Biochemist: The target is a type II toxin-antitoxin HicB family antitoxin from Eubacteriales, possibly just one domain: MDKLYYPAIMHPEDEGGYSVWLHDVSGCISQGETLPEAVENIKDALGLYYEDAAEGKSTLPAPSAPNGAELESGEFVVMIEFSPSEYLKASSTKAVKKTLSIPAWLNNMAEAQQLNFSAVLQSALVERLNAGLSE

The starting design is a 77-residue minibinder: DLENIIDFLLNMIAQGKSLEELYEALKEAVESMPDEEDRNRLEFILRVFARFAGRAENAKGEARARKTLARMLEALR

In silico complex, binder last:
């Protein structure tokens, strides 16, 4: 079982919504307008932190028990489930960012027509692959 | 150094700079940070900030995003 459970501190804001941070992961902070949104956003931030840790840019601390956090009035703990193996599986199936260069005249014409660059590229790649021109 | 950059960004937040201005200033801080460890820490903040700042659709969301960025910067101290 590779699931980790990080205590997140939910801090209600006067203007509404929440600030949220991981007790054990310094600087892993986010926010949300609603509780579900804040939970989703801090999970996303943890994923980004894990990516940095996997690249050797940081170290992912082990989670501590939820009762170790000192809470201010109104704050509460939510346990955040994180699975490195499930995160890696999801990452392998999500869109890959590619940085490309195209001639300026082509870029200007495409932007003027408000073309979706990603959609056009995906369509062109699928067409090429289906044509069986791998040689 | 890192302390000066944090003070500069916190001051921009206190002045009520726009999320776009804060994003660009943070991006510049990342690009100009010579120390690799400090650069990585600022880059993490930039990536997380970009995600919740892009979701701010009104003045309340903007204020919350500024406050959250301030919390992230203070955590570096």
């Amino acid at each position: 079982m590779d699931k980790l459970y990080y205590p997140a501190i939910m801090h209600p804001e006067d203007e509404g919504g929440y600030s949220v941070w991981l007790h054990d992961v310094s600087g892993c902070i986010s926010q949300g307008e609603t509780l579900p949104e804040a939970v989703e956003n801090i999970k996303d931030a943890l994923g980004l932190y894990y990516e940095d840790a996997a690249e050797g840019k940081s170290t992912l601390p082990a989670p501590s028990a939820p009762n170790g956090a000192e809470l201010e009035s109104g704050e509460f703990v939510v346990m955040i489930e994180f699975s490195p193996s499930e995160y890696l599986k999801a990452s392998s199936t999500k869109a890959v960012k590619k940085t490309l260069s195209i001639p300026a005249w082509l870029n200007n014409m495409a932007e003027a027509q408000q073309l979706n660059f990603s959609a056009v590229l995906q369509s062109a790649l699928v067409e090429r692959l289906n044509a069986g021109l791998s040689e | 150094d890192l302390e000066n950059i944090i003070d500069f960004l916190l001051n921009m937040i206190a002045q009520g700079k726009s999320l776009e201005e804060l994003y660009e200033a943070l991006k510049e801080a990342v690009e100009s940070m010579p120390d690799e460890e400090d650069r990585n820490r600022l880059e993490f903040i930039l990536r997380v900030f970009a995600r919740f700042a892009g979701r701010a659709e009104n003045a309340k969301g903007e204020a919350r995003a500024r406050k959250t960025l301030a919390r992230m910067l203070e955590a570096l101290r």

How does it sit?

Structural biologist: The binder's third helix lies against a target helix, around Asp44, Leu48 and Tyr49. Its fourth crosses the target's strands at Ile29 and Gln31, reaching acidic Glu13 and Glu15. Structures and outcomes alike are computed predictions, not assay measurements. Below, changed residues are the binder's and their partners the target's.

Biochemist: Take lysine in place of Glu43, arginine of Phe52, glutamine of Lys67 and leucine of Ala75. Phe52 packs on Gln31, Lys67 pairs with Glu13 and Glu15, and the others only graze the target. Could this tighten the hold?

Structural biologist: No, the predicted hold is far looser. No reliable arrangement emerges, so no single change can be blamed.

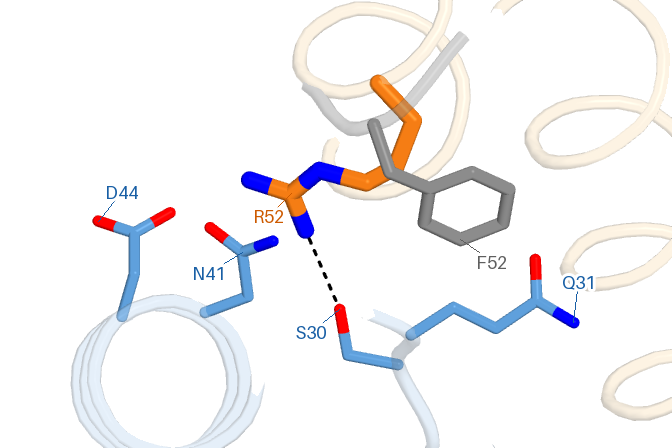
Arginine in place of Phe52 near target Gln31 and Asn41, with old side chains gray, new ones orange and target residues blue. Here and below, any dashes link polar atoms that lie close in one sampled model; only those that persist from model to model count as bonds in the text.

Biochemist: Next, methionine in place of Arg64 and isoleucine of Arg71. Arg64 hydrogen-bonds to Gln31 and Gly16's backbone; Arg71 bonds to Glu13 and Ser19. Is the effect on affinity positive, negative or null?

Structural biologist: Strongly negative, as predicted. The replacements pack on Gln31 and Ile29 respectively, but cannot make those polar bonds, which probably costs them.

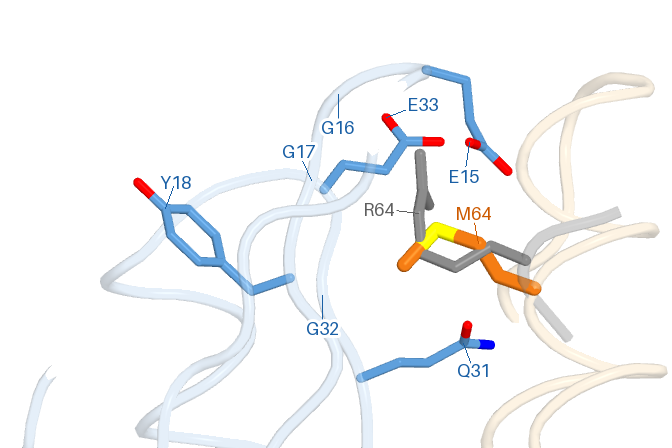
Methionine in place of Arg64, near target Gly16 and Gln31.

Biochemist: Would aspartate in place of Arg64, alone at that hydrogen-bonding site, destabilise the complex?

Structural biologist: Yes, it is likely destabilised. Aspartate hardly reaches Gln31, loses the hydrogen bonds and brings negative charge near Glu33, a probable mismatch.

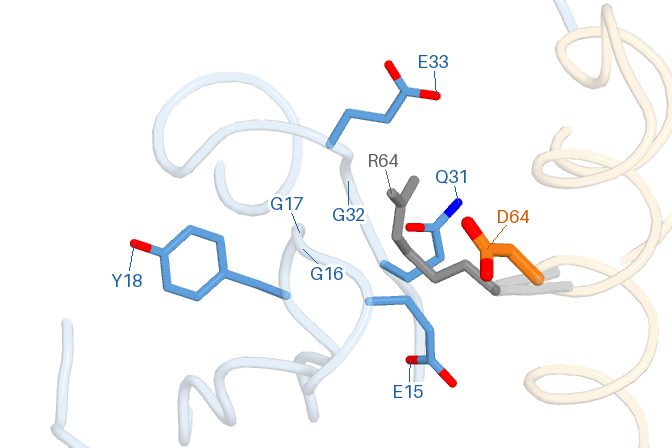
Aspartate in place of Arg64, near target Gln31 and Glu33.

Biochemist: How would the binder fare with isoleucine in place of Phe52, against Gln31, and valine in place of Ala56, a loop residue without steady contact?

Structural biologist: Likely better, and both are carried forward. Ile52 still packs on Gln31, which gains hydrogen bonds from the binder's Thr68 and Ala65 backbone. A smaller side chain may let the helices settle closer, though Val56 could contribute.

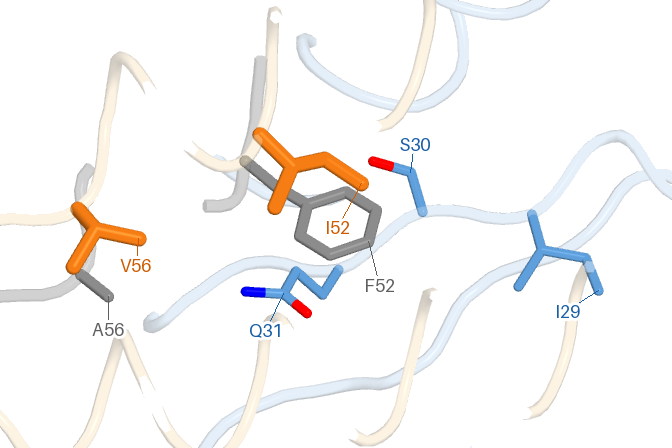
Isoleucine in place of Phe52 and valine of Ala56, with target Ser30 and Gln31.

Biochemist: Arg47 packs on Leu48 and forms salt bridges with Glu51 and Asp52. Could asparagine there, with tyrosine in place of Arg71, the partner of Glu13 and Ser19, tighten the hold?

Structural biologist: No, the modelled hold is looser. Asn47 only brushes Leu48, and Tyr71 keeps just the Ile29 packing. The lost salt bridges are plausible causes.

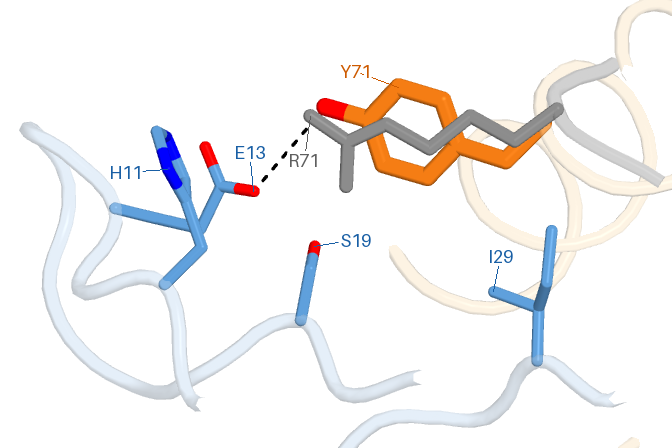
Tyrosine in place of Arg71, near target Glu13, Ser19 and Ile29.

Biochemist: What does tyrosine in place of Arg47, alone beside that acidic pair, do to affinity?

Structural biologist: The predicted effect is strongly negative. Tyrosine scarcely meets Leu48 and loses the salt bridges, suggesting this site wants a long, positive side chain.

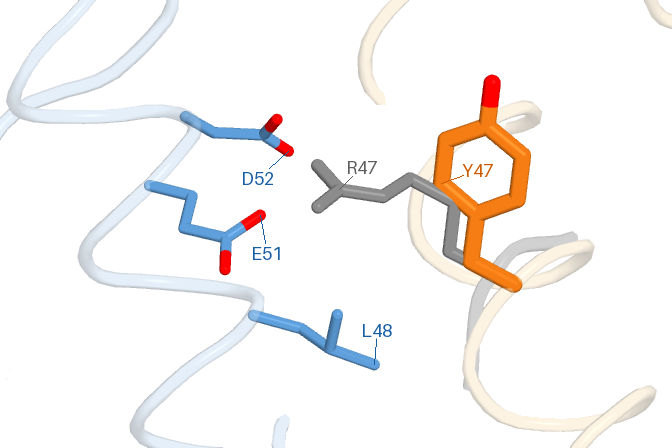
Tyrosine in place of Arg47, near target Leu48, Glu51 and Asp52.

Biochemist: Would serine in place of Arg71, which touches Glu13, Ser19 and Ile29, destabilise the complex?

Structural biologist: No, stability likely stays the same; the running best stands. Serine merely grazes Ile29, so Arg71's bonds seem dispensable, and the earlier paired setbacks may owe more to positions 64 and 47.

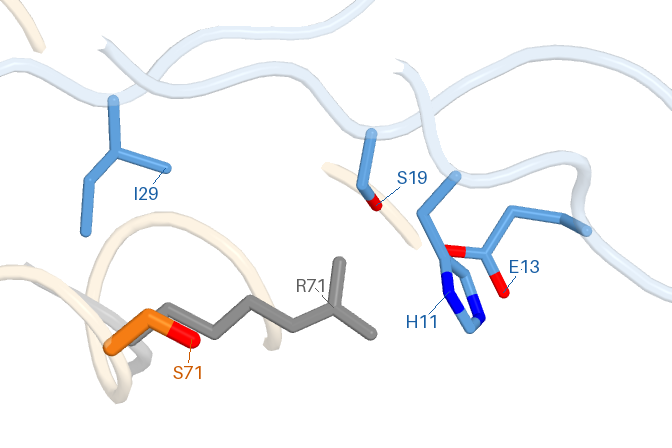
Serine in place of Arg71, near target Glu13, Ser19 and Ile29.

Biochemist: Phe44 packs on Cys28, Leu48 and Tyr49. How would tyrosine there compare with the running best?

Structural biologist: Likely better, and it is kept. The ring still packs on Leu48 and Tyr49, while a new hydrogen bond reaches Ala45's backbone. The added hydroxyl probably anchors the ring.

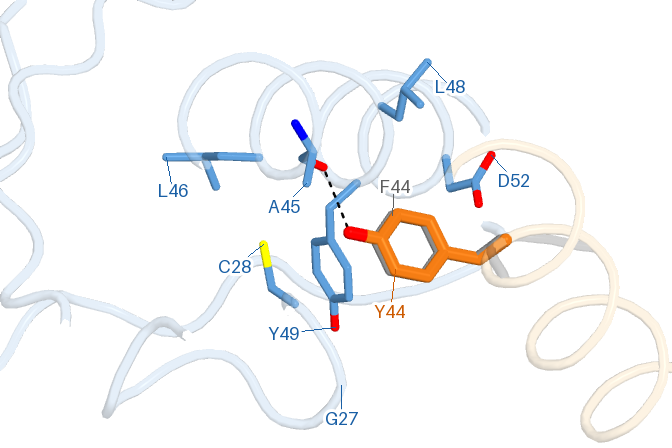
Tyrosine in place of Phe44, near target Ala45, Leu48 and Tyr49.

Biochemist: Now asparagine in place of that Tyr44, lysines of Arg55 and Arg64, and tyrosine of Met72. Arg55 bonds to Asn41 and Asp44, Arg64 to Gly16, and Met72 rests on Ile29. A tighter hold?

Structural biologist: No, a far looser one is predicted, with no dependable placement. Losing the aromatic anchor is one possible cause among several.

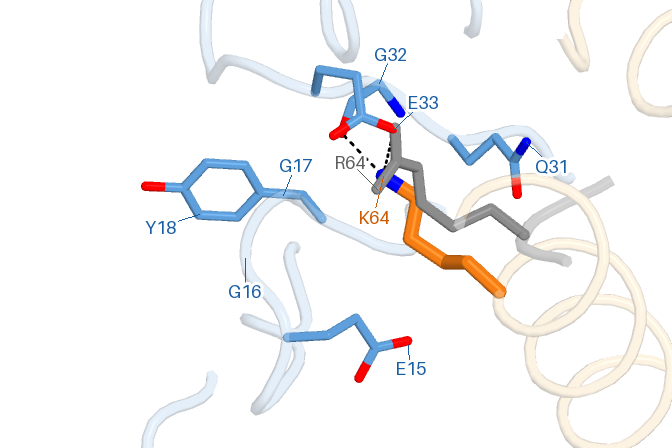
Lysine in place of Arg64, near target Gly16, Gln31 and Glu33.

Biochemist: Consider leucine in place of Arg51, methionine of Arg55, glutamine of Ala65 and valine of Lys67. Both arginines pair with Asp44, Ala65's backbone bonds to Gln31, and Lys67 pairs with Glu13 and Glu15. The effect on affinity?

Structural biologist: Strongly negative in the prediction. Leu51 packs on Asp44, but those salt bridges and the backbone bond vanish. Stripping positive charge from opposite an acidic surface probably hurts.

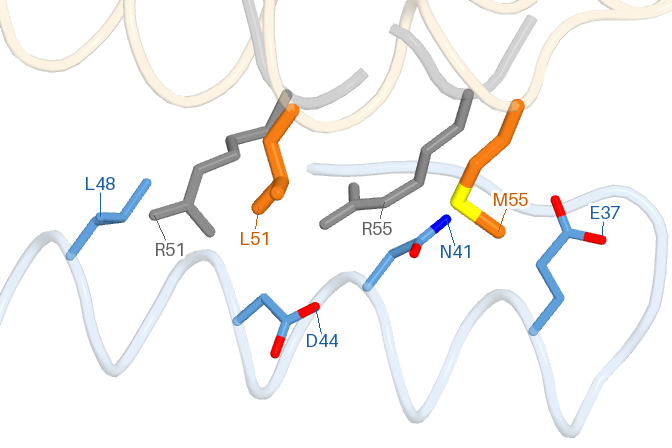
Methionine in place of Arg55 and leucine of Arg51, near target Asn41 and Asp44.

Biochemist: Val48 packs on Ala45, and Gly61 skims Gln31. Would isoleucine in place of Val48 and asparagine of Gly61 destabilise the complex?

Structural biologist: Yes, it is likely much destabilised. Yet Ile48 adds packing on Leu48, and Asn61 hydrogen-bonds to Glu33. The contacts don't explain this; crowding is only a guess.

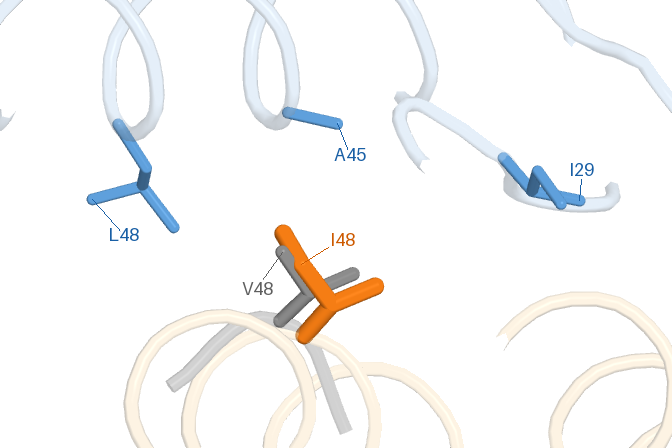
Isoleucine in place of Val48, near target Ala45 and Leu48.

Biochemist: What about glutamine in place of Arg47, methionine of Arg64, glycine of Lys67 and proline of Thr68? The basic residues bond to acidic patches or Gly16, and Thr68 touches Ile29, Ser30 and Gln31.

Structural biologist: Likely far worse than the running best, with no trustworthy docking. Besides removing charge, glycine and proline may disrupt the fourth helix.

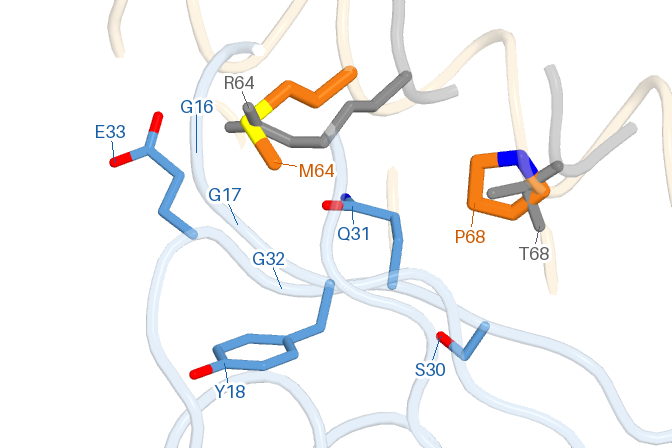
Methionine in place of Arg64 and proline of Thr68, near target Ser30 and Gln31.

Biochemist: Could glutamine in place of Asp1, valine of Ile45, alanine of Lys60 and proline of Ala63 tighten the hold? Only Lys60 touches the target, faintly, at Glu15.

Structural biologist: No, the predicted hold stays similar, and none is kept. The replacements make no steady contact, so presumably little is disturbed.

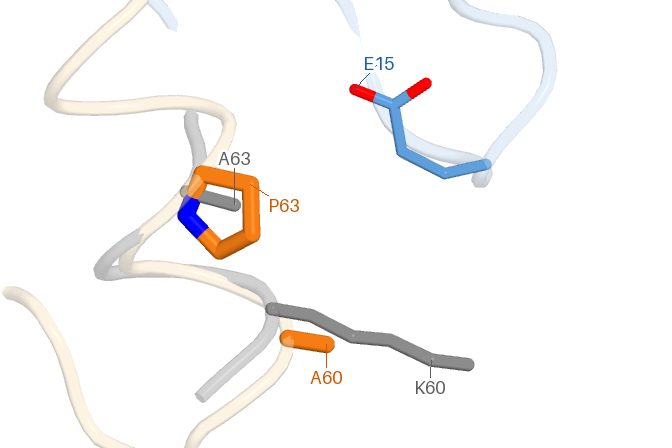
Alanine in place of Lys60 and proline of Ala63, near target Glu15.

Biochemist: And the effect on affinity of phenylalanine in place of Lys60, just beside Glu15?

Structural biologist: Null, by prediction. The ring packs on Glu15, but the binder's Lys67 loses its salt bridge there, perhaps cancelling any gain.

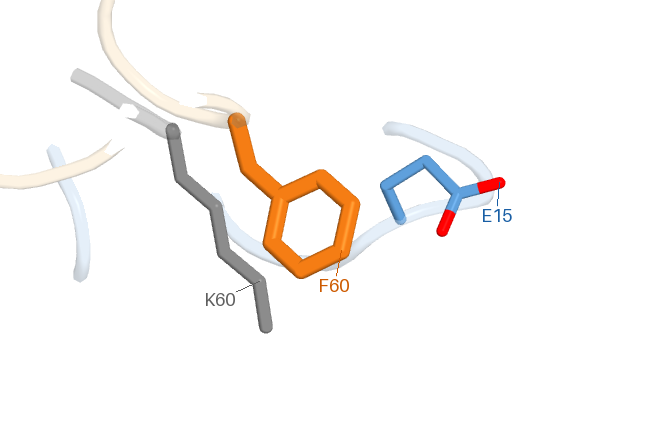
Phenylalanine in place of Lys60, near target Glu15.

Biochemist: Take methionine in place of Asp1, aspartate of Asn40, tyrosine of Asn58 and proline of Ala59. Asn40 packs on Lys57, Asn58 brushes Glu33, and the others lack steady contacts. Is the complex destabilised?

Structural biologist: Likely yes. Asp40 still packs on Lys57, while Tyr58 loses touch with Glu33. Such small differences leave the cause unclear.

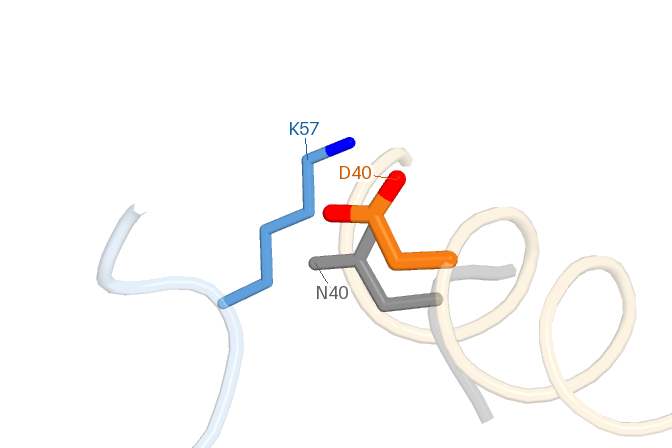
Aspartate in place of Asn40, near target Lys57.

Biochemist: How would valine in place of Ile52, glycine of Arg55, glutamine of Arg64 and arginine of Lys67 fare? The old residues contact, respectively, Gln31; Asn41 and Asp44; Gly16, Gln31 and Glu33; and Glu13 and Glu15.

Structural biologist: Likely on par with the running best, which stands. Val52 and Gln64 pack on Gln31, Gly55 loses contact, and Arg67 pairs with Glu13. The binder's Lys60 gains a bond to Glu15's backbone, possibly compensating. Neither Arg55 nor Arg64 seems essential in this combination.

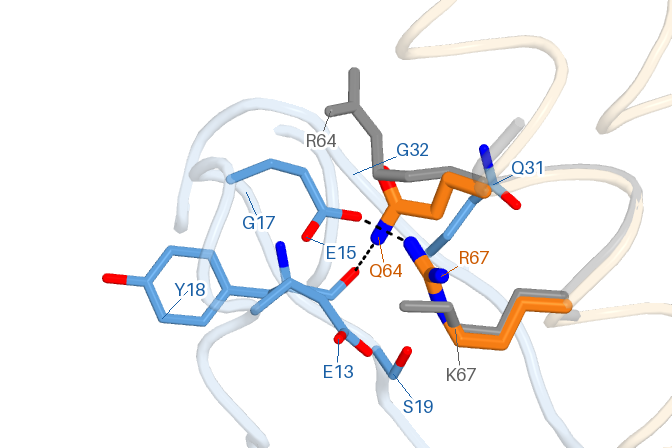
Glutamine in place of Arg64 and arginine of Lys67, near target Glu13 and Gln31.

Biochemist: Could arginine in place of Lys67 alone, facing Glu13 and Glu15, tighten the hold?

Structural biologist: No, the computed hold stays similar, so lysine remains. Arginine keeps the same salt bridges; either positive side chain apparently serves.

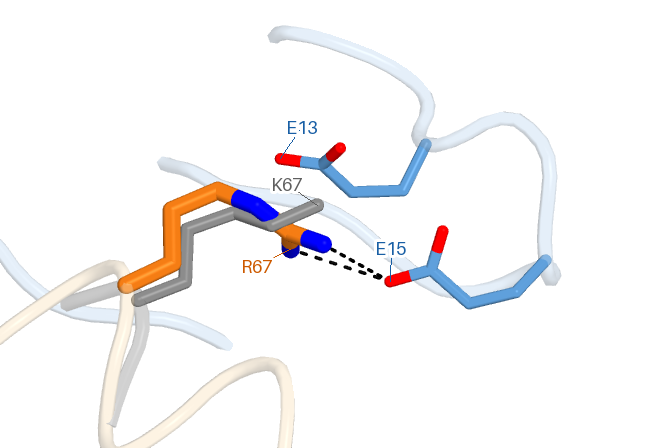
Arginine in place of Lys67, near target Glu13 and Glu15.

Biochemist: Now glutamate in place of the binder's Gly16, aspartate of Gly54, arginine of Glu57 and isoleucine of Ala63. None has a steady contact. The effect on affinity?

Structural biologist: Positive, as modelled, and all are kept. Only Ile63 touches the target, packing on Glu15, as the binder's Lys60 and Arg64 now do too. That snugger fit may help, but the other changes could act through the fold.

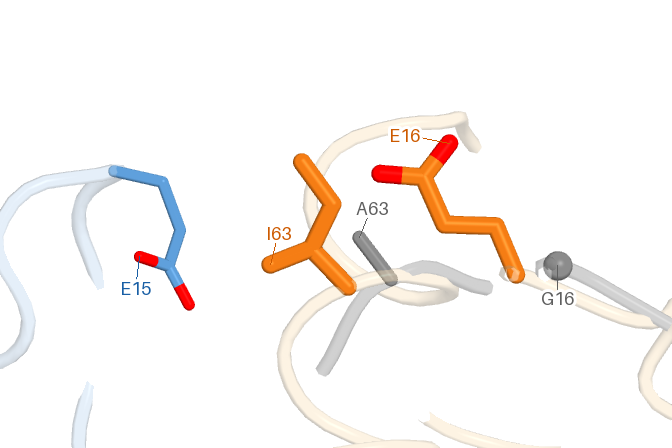
Isoleucine in place of Ala63 and glutamate of binder Gly16, with target Glu15.

Biochemist: Which design is best overall?

Structural biologist: The one from that step, predicted to bind far better than the start, with a confidently modelled interface: DLENIIDFLLNMIAQEKSLEELYEALKEAVESMPDEEDRNRLEYILRVFARIADRVRNAKGEIRARKTLARMLEALR

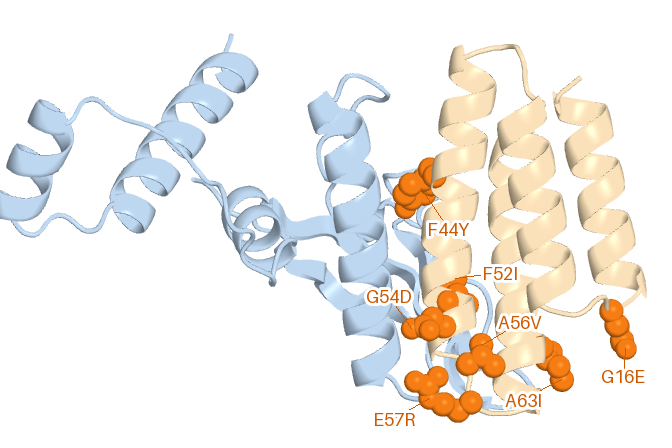
The final complex, target pale blue and binder pale orange, with side chains differing from the start as orange spheres.

Biochemist: What does this target want from a binder?

Structural biologist: The predictions favor hydrophobic packing flanked by positive charge. On the binder, the clearest preferences are tyrosine at 44, bonding to the target's Ala45 backbone, and arginine at 47, facing its Glu51 and Asp52. Less firmly, they favor valine at 48, a compact hydrophobe at 52, isoleucine at 63, and basic residues at 51 and 67, facing the target's Asp44, Glu13 and Glu15. Arginines suit 55 and 64 but are replaceable in one combination, while 60 and 71 tolerate small residues. Avoid aspartate at 64, losing the charge at 47, and nonpolar replacements of several basic residues at once, and be wary of proline at 68 or added bulk at 48 and 61 together.